Editing an antibody Fv against a bacterial TusA family sulfurtransferase

The target is a bacterial sulfurtransferase of the TusA family: MTTPSSPQTPPPPPTDPPAADATLDARDLRCPLPVLRARKALNALAPGQVLAVEASDPASLEDFRQFCAAGAAMLEAQQAEPEAGVFRHWLRRGPA

The starting Fv, with heavy (HC) and light (LC) chains each numbered sequentially: VH: QITLKESGPTLVKPTQTLTLTCTVSGFSPTDFVDHWIRQPPGKALEWLGVILFKVYNFYNAAFMSRLTITKDNSKNQVVLTMNNMDPVDTATYYCARSDFDELNLEYWGQGTLVTVSS VL: DIQMTQSPSSLSASVGDRVTITCKASQDLKNYLAWYQQKPGKAPKLLIYDAKTLETGVPDRFSGSGYGTDFTFTISSLQPEDIATYFCQQSLSVPETFGQGTKLEIK

The two are predicted to dock like this:
């Protein structure tokens, strides 16, 4: 569940992801664990670098939108393959 | 050593807003995850919500319409605000802290009993 | 929400007895299961996380087992200081949910 007063319809993510500087396999993790592990992985990157996250929880789509809307990172792209059970998120670490 | 302590009113009238503050003392490594949990007398623990990264929150759906959790890192404080209190909200309220990437509640405050009655 | 069903609700045992408490989850938790001890009037204390891993400083008479939906907590030889309520918690997802607890008393 998201925070109160959060936007209900975030803008659609871009379709062409940037190159990733690191990857995180968050498949088999459930809300909020993909976001927690992504936060940890982002802290290991330099500002402006990109983390690619692969998740299997469909909640990760909204969770990463809310995580990024709160200023934790910039959401560069998302891809959803629901029939394959895979959801991908590209997060850019903001300035220090 | 890390310690957590809840502070705020112990008696609240129905319909009033409860504000509790969790103050974290001692060594506090970066990026812990802060939770609020309550326990009605003689009943199971109920998770209320969690805050990450200052403003990123998850709330229990049962309480989300009247619950706000905020964090002030400069004061090492995590604040719970719960509107429209009712006698069924009488409980001991705990703040707790889990490690950076976990939901295991390793550190707990001593708890504060909040009674909601006329 | 993941439902946590704990049994028994209360238990009386003698010092030295082996005590077993069970916890069932409504969904597959893998090993995302923790056990807590709560003494009267005190905050809970984490004993076991990831189903089987003892928290630092916890005596080895405490142990946990299980994977998936069925989990067991054991005290191998009950001591007088173990009087408490014990409960499980799923740590897989929010909202975090807890068992109703097992009140342990010594005869």
């Amino acid at each position: 569940m998201t925070t109160p007063s959060s936007p209900q319809t975030p803008p659609p993510p871009p379709t062409d992801p940037p190159a990733a500087d690191a990857t995180l396999d968050a498949r088999d993790l459930r809300c909020p664990l993909p976001v927690l592990r992504a936060r940890k992985a982002l802290n290991a990157l330099a500002p402006g670098q990109v983390l690619a996250v692969e998740a299997s929880d469909p909640a990760s789509l909204e969770d990463f939108r809310q995580f990024c809307a709160a200023g934790a990172a910039m959401l560069e792209a998302q891809q959803a393959e629901p029939e394959a059970g895979v959801f991908r998120h590209w997060l850019r670490r903001g300035p220090a | 050593q890390i310690t957590l302590k809840e502070s705020g009113p112990t008696l609240v009238k129905p319909t009033q807003t409860l504000t509790l503050t969790c103050t974290v003392s001692g060594f506090s490594p970066t990026d812990f995850v802060d939770h609020w949990i309550r326990q009605p007398p003689g009943k199971a623990l109920e998770w209320l919500g969690v805050i990450l990264f200052k403003v990123y929150n998850f709330y229990n759906a049962a309480f989300m319409s009247r619950l706000t959790i905020t964090k002030d890192n400069s004061k090492n404080q995590v604040v719970l605000t719960m509107n429209n209190m009712d006698p069924v909200d009488t409980a001991t309220y705990y703040c707790a802290r889990s490690d950076f990437d976990e939901l295991n509640l390793e550190y707990w405050g001593q708890g504060t009993l909040v009674t909601v009655s006329s | 929400d993941i439902q946590m069903t704990q049994s028994p609700s209360s238990l009386s045992a003698s010092v030295g007895d082996r005590v077993t408490i069970t916890c069932k989850a409504s969904q597959d938790l893998k090993n995302y299961l923790a056990w807590y001890q709560q003494k009267p009037g005190k905050a809970p204390k984490l004993l076991i996380y990831d189903a089987k891993t003892l928290e630092t400083g916890v005596p080895d008479r405490f142990s946990g087992s299980g994977y998936g939906t069925d989990f067991t907590f054991t005290i191998s030889s009950l001591q007088p200081e173990d009087i408490a309520t014990y409960f499980c918690q799923q740590s897989l997802s929010v909202p975090e949910t807890f068992g109703q607890g097992t009140k342990l008393e010594i005869k």

Every structure and binding effect described here is a computed prediction, not a measurement.

Step 1 applies HC p.Phe53Tyr, HC p.Asp101Trp and LC p.Leu92Tyr, and predicted binding is about unchanged. HC Tyr53 leaves target Arg39 for target Ala70, Gly71 and Ala72, hydrogen bonding to the glycine's backbone. LC Tyr92 adds a hydrogen bond to the backbone of target Asp28, while HC Trp101 gives up the aspartate's salt bridges to target Arg37 and Lys40. The gains and losses may cancel. The starting design remains the incumbent, meaning the best so far, on which each step builds.

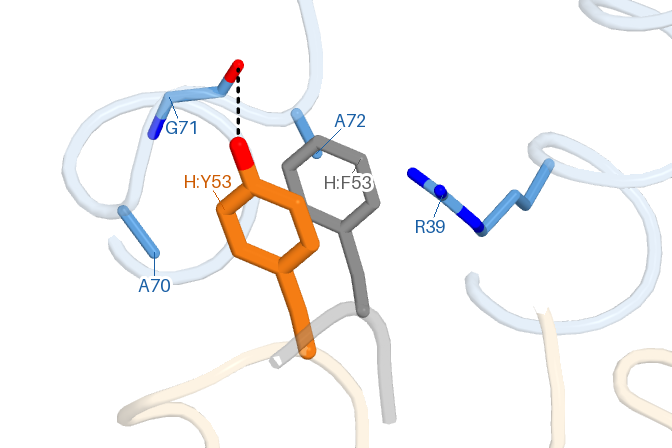
HC p.Phe53Tyr, with the old side chain in gray, the new one in orange, and target Arg39, Ala70, Gly71 and Ala72 in blue. These views use one predicted model apiece and draw its polar contacts as dashes; only those that persist from model to model count as bonds in the text.

Step 2 combines HC p.Asp31Tyr, LC p.Lys30His and LC p.Leu92Glu, which together are expected to hurt binding. The variant cannot be placed reliably on the target, so its contacts are unknown. In the incumbent, HC Asp31 forms a salt bridge with target Arg39, and removing that charge is one plausible cost.

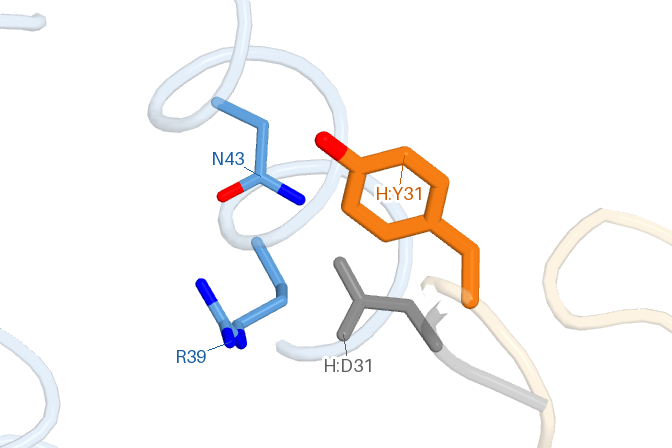
HC p.Asp31Tyr beside target Arg39 and Asn43, with the variant laid onto the earlier design's pose.

With HC p.Asp101Tyr and LC p.Lys30Tyr, step 3 is predicted to bind worse. LC Tyr30 packs against and hydrogen bonds to target Asp28, which the lysine only grazes. HC Tyr101 still lies against target Arg37 and Lys40 but cannot pair with their charges. Step 1 loses the same salt bridges without a net penalty, so their loss is at most a partial explanation.

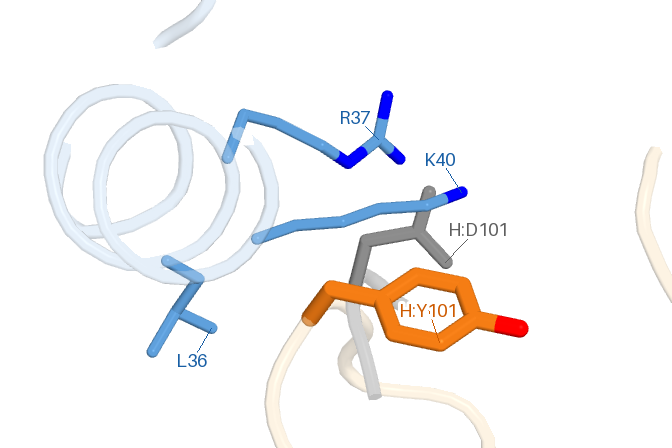
HC p.Asp101Tyr with target Leu36, Arg37 and Lys40.

Step 4 brings in HC p.Leu52Asp, HC p.Asp101Gln and LC p.Tyr32Glu, and the result is expected to be a much weaker binder. No trustworthy model of the complex emerges. In the incumbent, HC Leu52 rests on target Leu36 and LC Tyr32 on target Leu33. Putting carboxylates against those leucines probably costs hydration and returns little, though the edits are not tested separately.

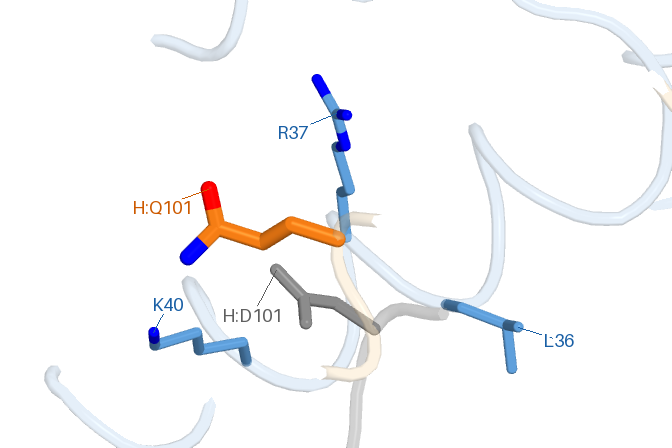
HC p.Asp101Gln near target Leu36, Arg37 and Lys40.

In step 5, HC p.Leu103Ile with LC p.Leu92Val is predicted to impair binding. The incumbent's HC Leu103 sits against target Pro32 and Leu33, and its LC Leu92 against target Arg30. Both replacements stay hydrophobic but branch closer to the backbone, which could spoil the fit. The variant's placement is too uncertain to confirm this.

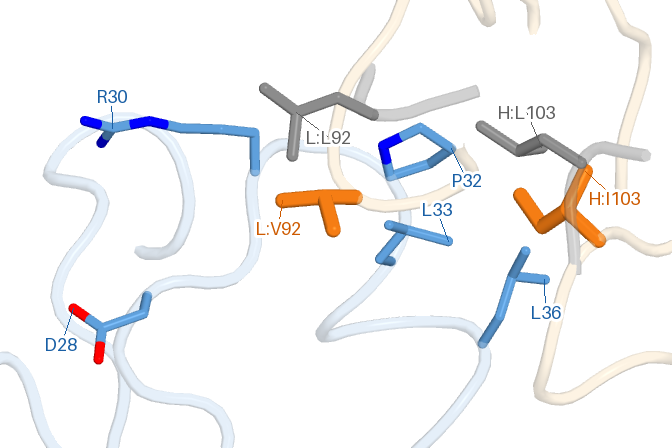
HC p.Leu103Ile and LC p.Leu92Val with target Asp28, Arg30, Pro32, Leu33 and Leu36.

Step 6 pairs HC p.Phe53Pro with HC p.Phe58Tyr and is predicted to bind about as well as the incumbent. The proline still meets target Arg39, and the tyrosine covers target Cys31, Pro32 and Asp63 as the phenylalanine does. HC Lys54 picks up target Ala72. The interface changes little, and the starting design stays.

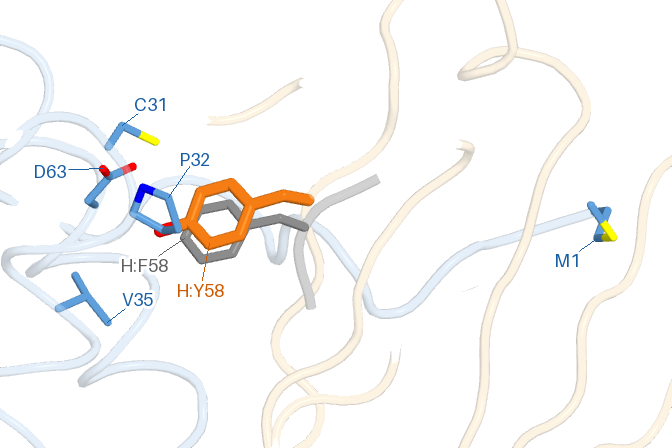
HC p.Phe58Tyr among target Cys31, Pro32, Val35 and Asp63.

The edits in step 7, HC p.Asp101Gly and LC p.Ser93Glu, are predicted to improve binding. Where the serine only brushes target Arg30, LC Glu93 packs against it and forms a salt bridge. HC Gly101 loses the aspartate's salt bridges but keeps its backbone hydrogen bond to target Arg37, and neighboring HC Glu102 now pairs with that arginine. The design seems to gain a charge pair at one site while partly covering the loss at the other. Both edits enter the incumbent.

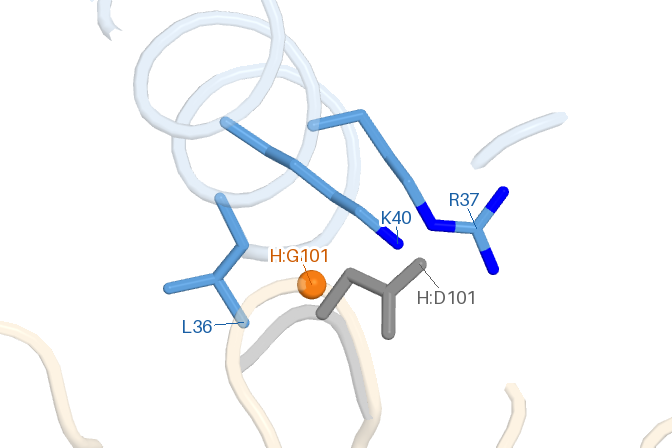
HC p.Asp101Gly beside target Leu36, Arg37 and Lys40.

Step 8 makes HC p.Thr30Tyr and HC p.Gly101Glu, giving what is expected to be a weaker binder. HC Tyr30 only skims target Asn43, from a position with no steady contact before. HC Glu101 adds packing on target Arg37 and Lys40 and a salt bridge to the lysine, but LC Lys30 loses target Asp28 and LC Tyr32 loses target Leu33. The local gain may come at the expense of the light chain's fit.

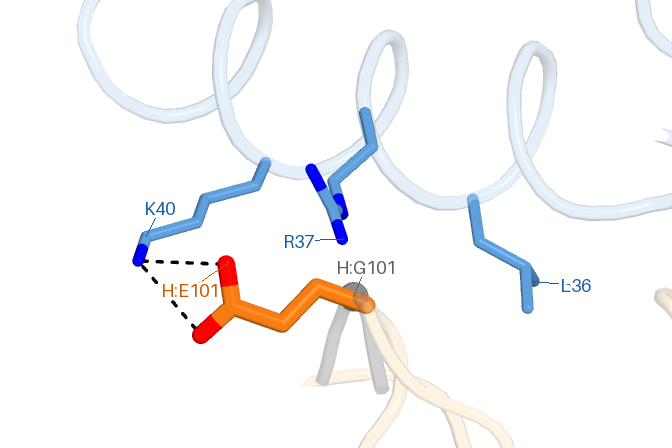
HC p.Gly101Glu with target Leu36, Arg37 and Lys40.

LC p.Glu93Gly and LC p.Val94Tyr, in step 9, are expected to hurt. The glycine gives up the salt bridge to target Arg30. LC Tyr94 keeps the backbone hydrogen bond to target Cys31 and the contact with target Pro32, but no longer packs against the cysteine. This fits a useful role for LC Glu93, although either edit could be responsible.

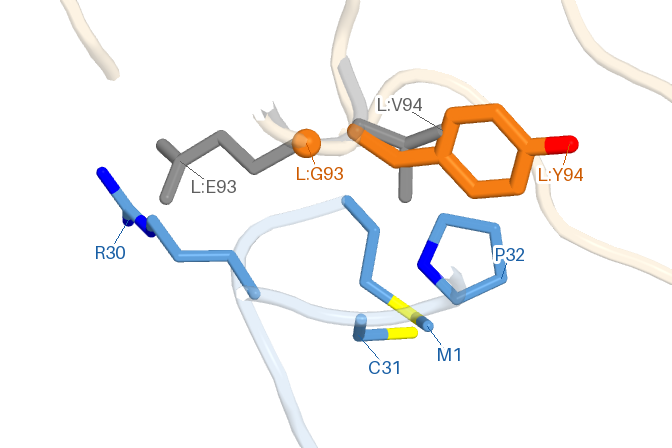
LC p.Val94Tyr and LC p.Glu93Gly near target Arg30, Cys31 and Pro32, with the old binder laid onto the new pose.

Step 10 introduces HC p.Leu103Phe and LC p.Lys30Asn and is predicted to bind far worse. HC Phe103 touches target Pro32, Leu33 and Leu36, just as the incumbent's leucine does, while LC Asn30 nearly loses the lysine's contact with target Asp28. Some contacts appear elsewhere, but HC Tyr56 loses its hold on target Asp63 and Phe67, and LC Tyr32 leaves target Leu33. The larger ring may be pushing the surrounding interface out of place.

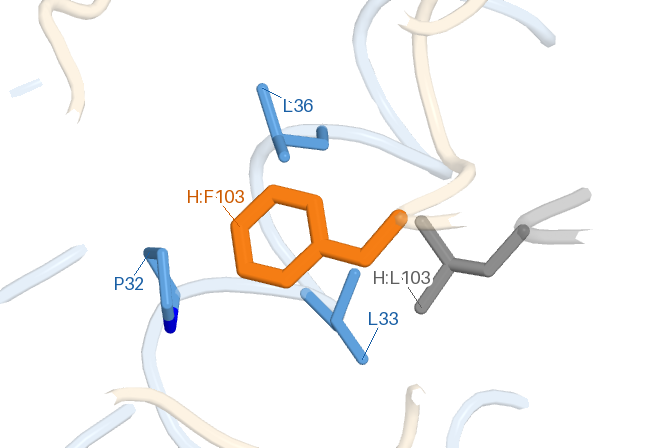
HC p.Leu103Phe against target Pro32, Leu33 and Leu36.

For step 11, HC p.Leu52Phe, HC p.Phe100Asp and HC p.Glu102Gln leave predicted binding roughly where it is. HC Phe52 reaches target Val35 and Phe67 as well as Leu36, and HC Asp100 gains a salt bridge to target Arg39. Against that, HC Gln102 loses the bridge to target Arg37, and HC Phe53 comes off target Arg39. It looks like an even trade, and the edits are not kept.

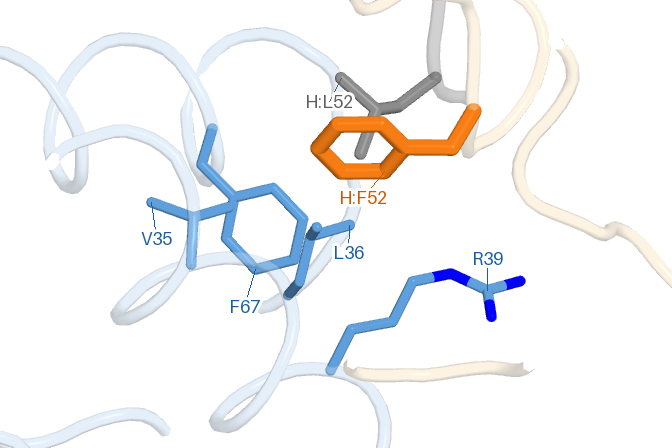
HC p.Leu52Phe with target Val35, Leu36, Arg39 and Phe67.

Step 12 tries HC p.Phe53Pro with LC p.Lys30Gly, a pair predicted to impair binding. In the incumbent, HC Phe53 lies on target Arg39 and Phe67, and LC Lys30 on target Asp28. Neither replacement keeps a steady contact. The same proline is tolerated in step 6, where it still reaches target Arg39, so the cost may come from the glycine or from the different background.

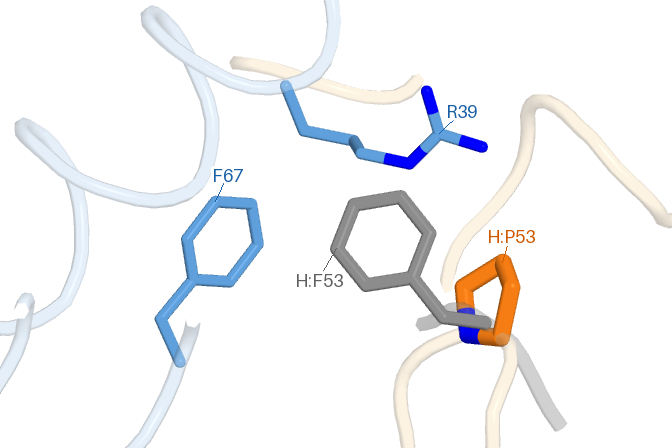
HC p.Phe53Pro near target Arg39 and Phe67.

In step 13, HC p.Phe58Tyr and LC p.Tyr32Phe are expected to help. HC Tyr58 keeps the old ring's contacts with target Cys31 and Pro32. LC Phe32 retains target Leu33 and adds target Leu29, and a ring without a hydroxyl plausibly suits those leucines. The neutral result with HC Tyr58 in step 6 hints that the LC edit matters more, but neither is isolated. Both are carried forward.

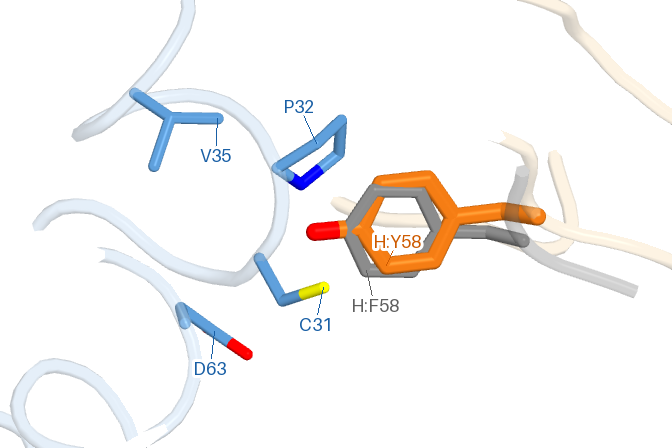
HC p.Phe58Tyr beside target Cys31, Pro32, Val35 and Asp63.

Step 14, with LC p.Lys30Arg and LC p.Phe32Pro, is predicted to bind worse. LC Arg30 turns simple contact with target Asp28 into a salt bridge, but LC Pro32 abandons target Leu29 and Leu33. The charge pair apparently cannot make up for the missing ring, and proline may also distort the loop.

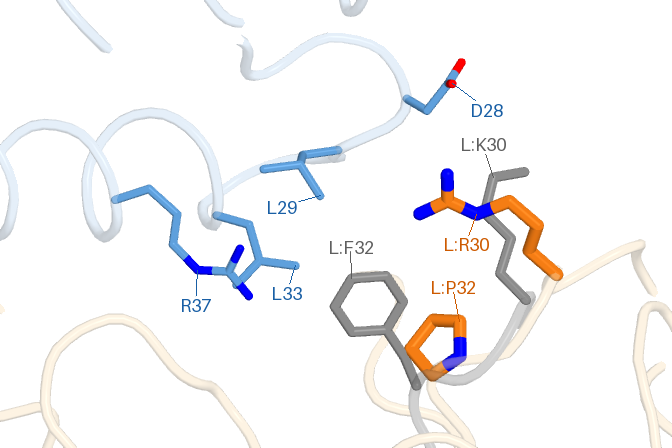
LC p.Lys30Arg and LC p.Phe32Pro with target Asp28, Leu29, Leu33 and Arg37.

HC p.Phe100Tyr and HC p.Leu103Val make up step 15, which is expected to yield a weaker binder. HC Tyr100 keeps the ring's contacts and adds a hydrogen bond to target Asn43. The shorter HC Val103 holds target Leu33 but no longer reaches target Pro32 or Leu36. That lost packing is the likelier cause, in line with the poor predictions for variants carrying isoleucine or phenylalanine here.

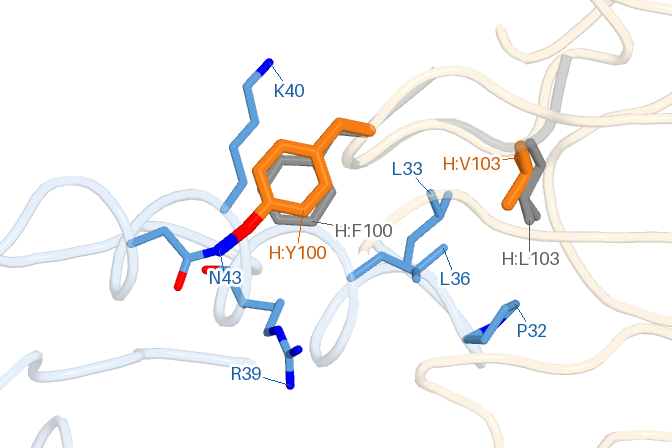
HC p.Phe100Tyr and HC p.Leu103Val with target Pro32, Leu33, Leu36, Arg39, Lys40 and Asn43.

Step 16 combines HC p.Lys54Phe, HC p.Tyr56Met and HC p.Phe100Gln, and the variant is predicted to bind better. HC Phe54 replaces a lysine with no steady contact and covers target Ala70 and Ala72 as HC Phe53 leaves them. HC Met56 trades a hydrogen bond to the backbone of target Asp63 for packing on that residue, keeping target Gln66 and Phe67. HC Gln100 leaves target Arg39, stays on target Lys40 and hydrogen bonds to target Asn43, as HC Asp31 now does too. A closer match of nonpolar to nonpolar and polar to polar may explain the gain. All three edits join the incumbent.

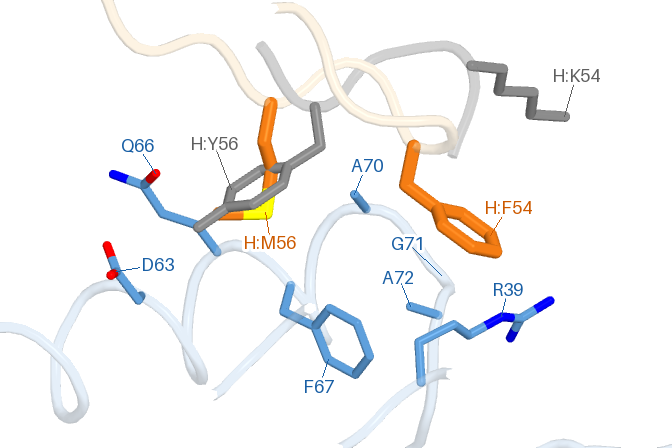
HC p.Tyr56Met and HC p.Lys54Phe with target Asp63, Gln66, Phe67, Ala70 and Ala72.

In step 17, HC p.Asp31Ser and HC p.Glu102Tyr are predicted to impair binding. HC Ser31 loses the salt bridge to target Arg39 and the hydrogen bond to target Asn43. HC Tyr102 makes only glancing contacts in place of the bridge to target Arg37. Removing these acids from opposite a basic helix is the probable cost.

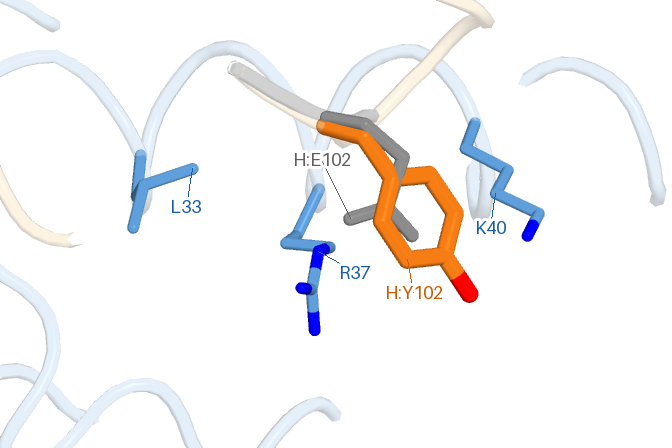
HC p.Glu102Tyr near target Leu33, Arg37 and Lys40.

Step 18 applies HC p.Asp31Tyr and LC p.Glu93Asp, which are expected to hurt. HC Tyr31 still touches target Arg39, but the salt bridge and the hydrogen bond to target Asn43 are gone. LC Asp93 keeps the bridge to target Arg30, yet LC Val94 loses its backbone hydrogen bond and packing with target Cys31. The shorter acid may pull the loop out of position to reach its partner.

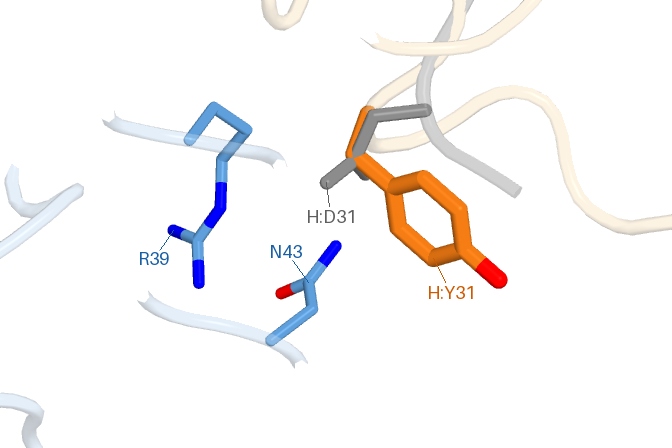
HC p.Asp31Tyr with target Arg39 and Asn43.

The best design overall is the incumbent from step 16, which carries the edits of steps 7, 13 and 16 and is predicted to bind far better than the start: VH: QITLKESGPTLVKPTQTLTLTCTVSGFSPTDFVDHWIRQPPGKALEWLGVILFFVMNYYNAAFMSRLTITKDNSKNQVVLTMNNMDPVDTATYYCARSDQGELNLEYWGQGTLVTVSS VL: DIQMTQSPSSLSASVGDRVTITCKASQDLKNFLAWYQQKPGKAPKLLIYDAKTLETGVPDRFSGSGYGTDFTFTISSLQPEDIATYFCQQSLEVPETFGQGTKLEIK

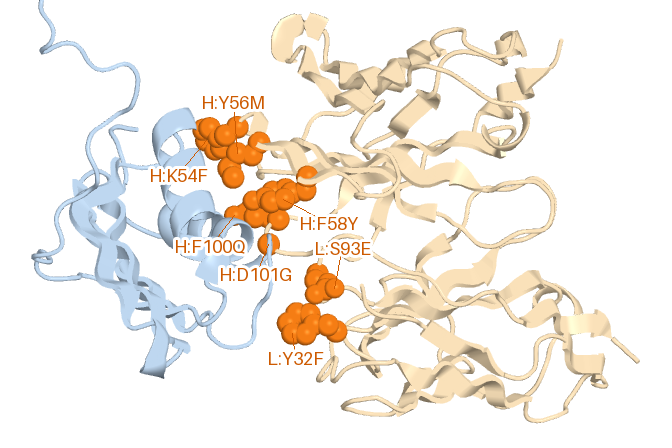
The final complex, with the target in pale blue, the binder in pale orange, and side chains that differ from the start as orange spheres.

Against this target, the predictions favor a closely fitted hydrophobic center bordered by acids. In the center, HC Leu103 covers target Pro32, Leu33 and Leu36, helped by a nonpolar residue at HC 52 and by LC Phe32 on target Leu29 and Leu33. HC Tyr58 and LC Val94 hold target Cys31 and Pro32, while HC Phe54 and Met56 extend the packing to target Phe67, Ala70 and Ala72. Around this, HC Asp31, HC Glu102 and LC Glu93 pair with target Arg39, Arg37 and Arg30, respectively. HC Gln100 offers target Asn43 a polar partner, and glycine suffices at HC 101, where the backbone bonds to target Arg37.

The predictions disfavor reshaping HC Leu103, placing charges against the target's leucines, removing those acids without compensation, and stripping contacts from LC 30 or LC 32. An added salt bridge or hydrogen bond does not appear to pay when central packing is lost. Since every step changes several residues, these preferences for single positions remain inferences.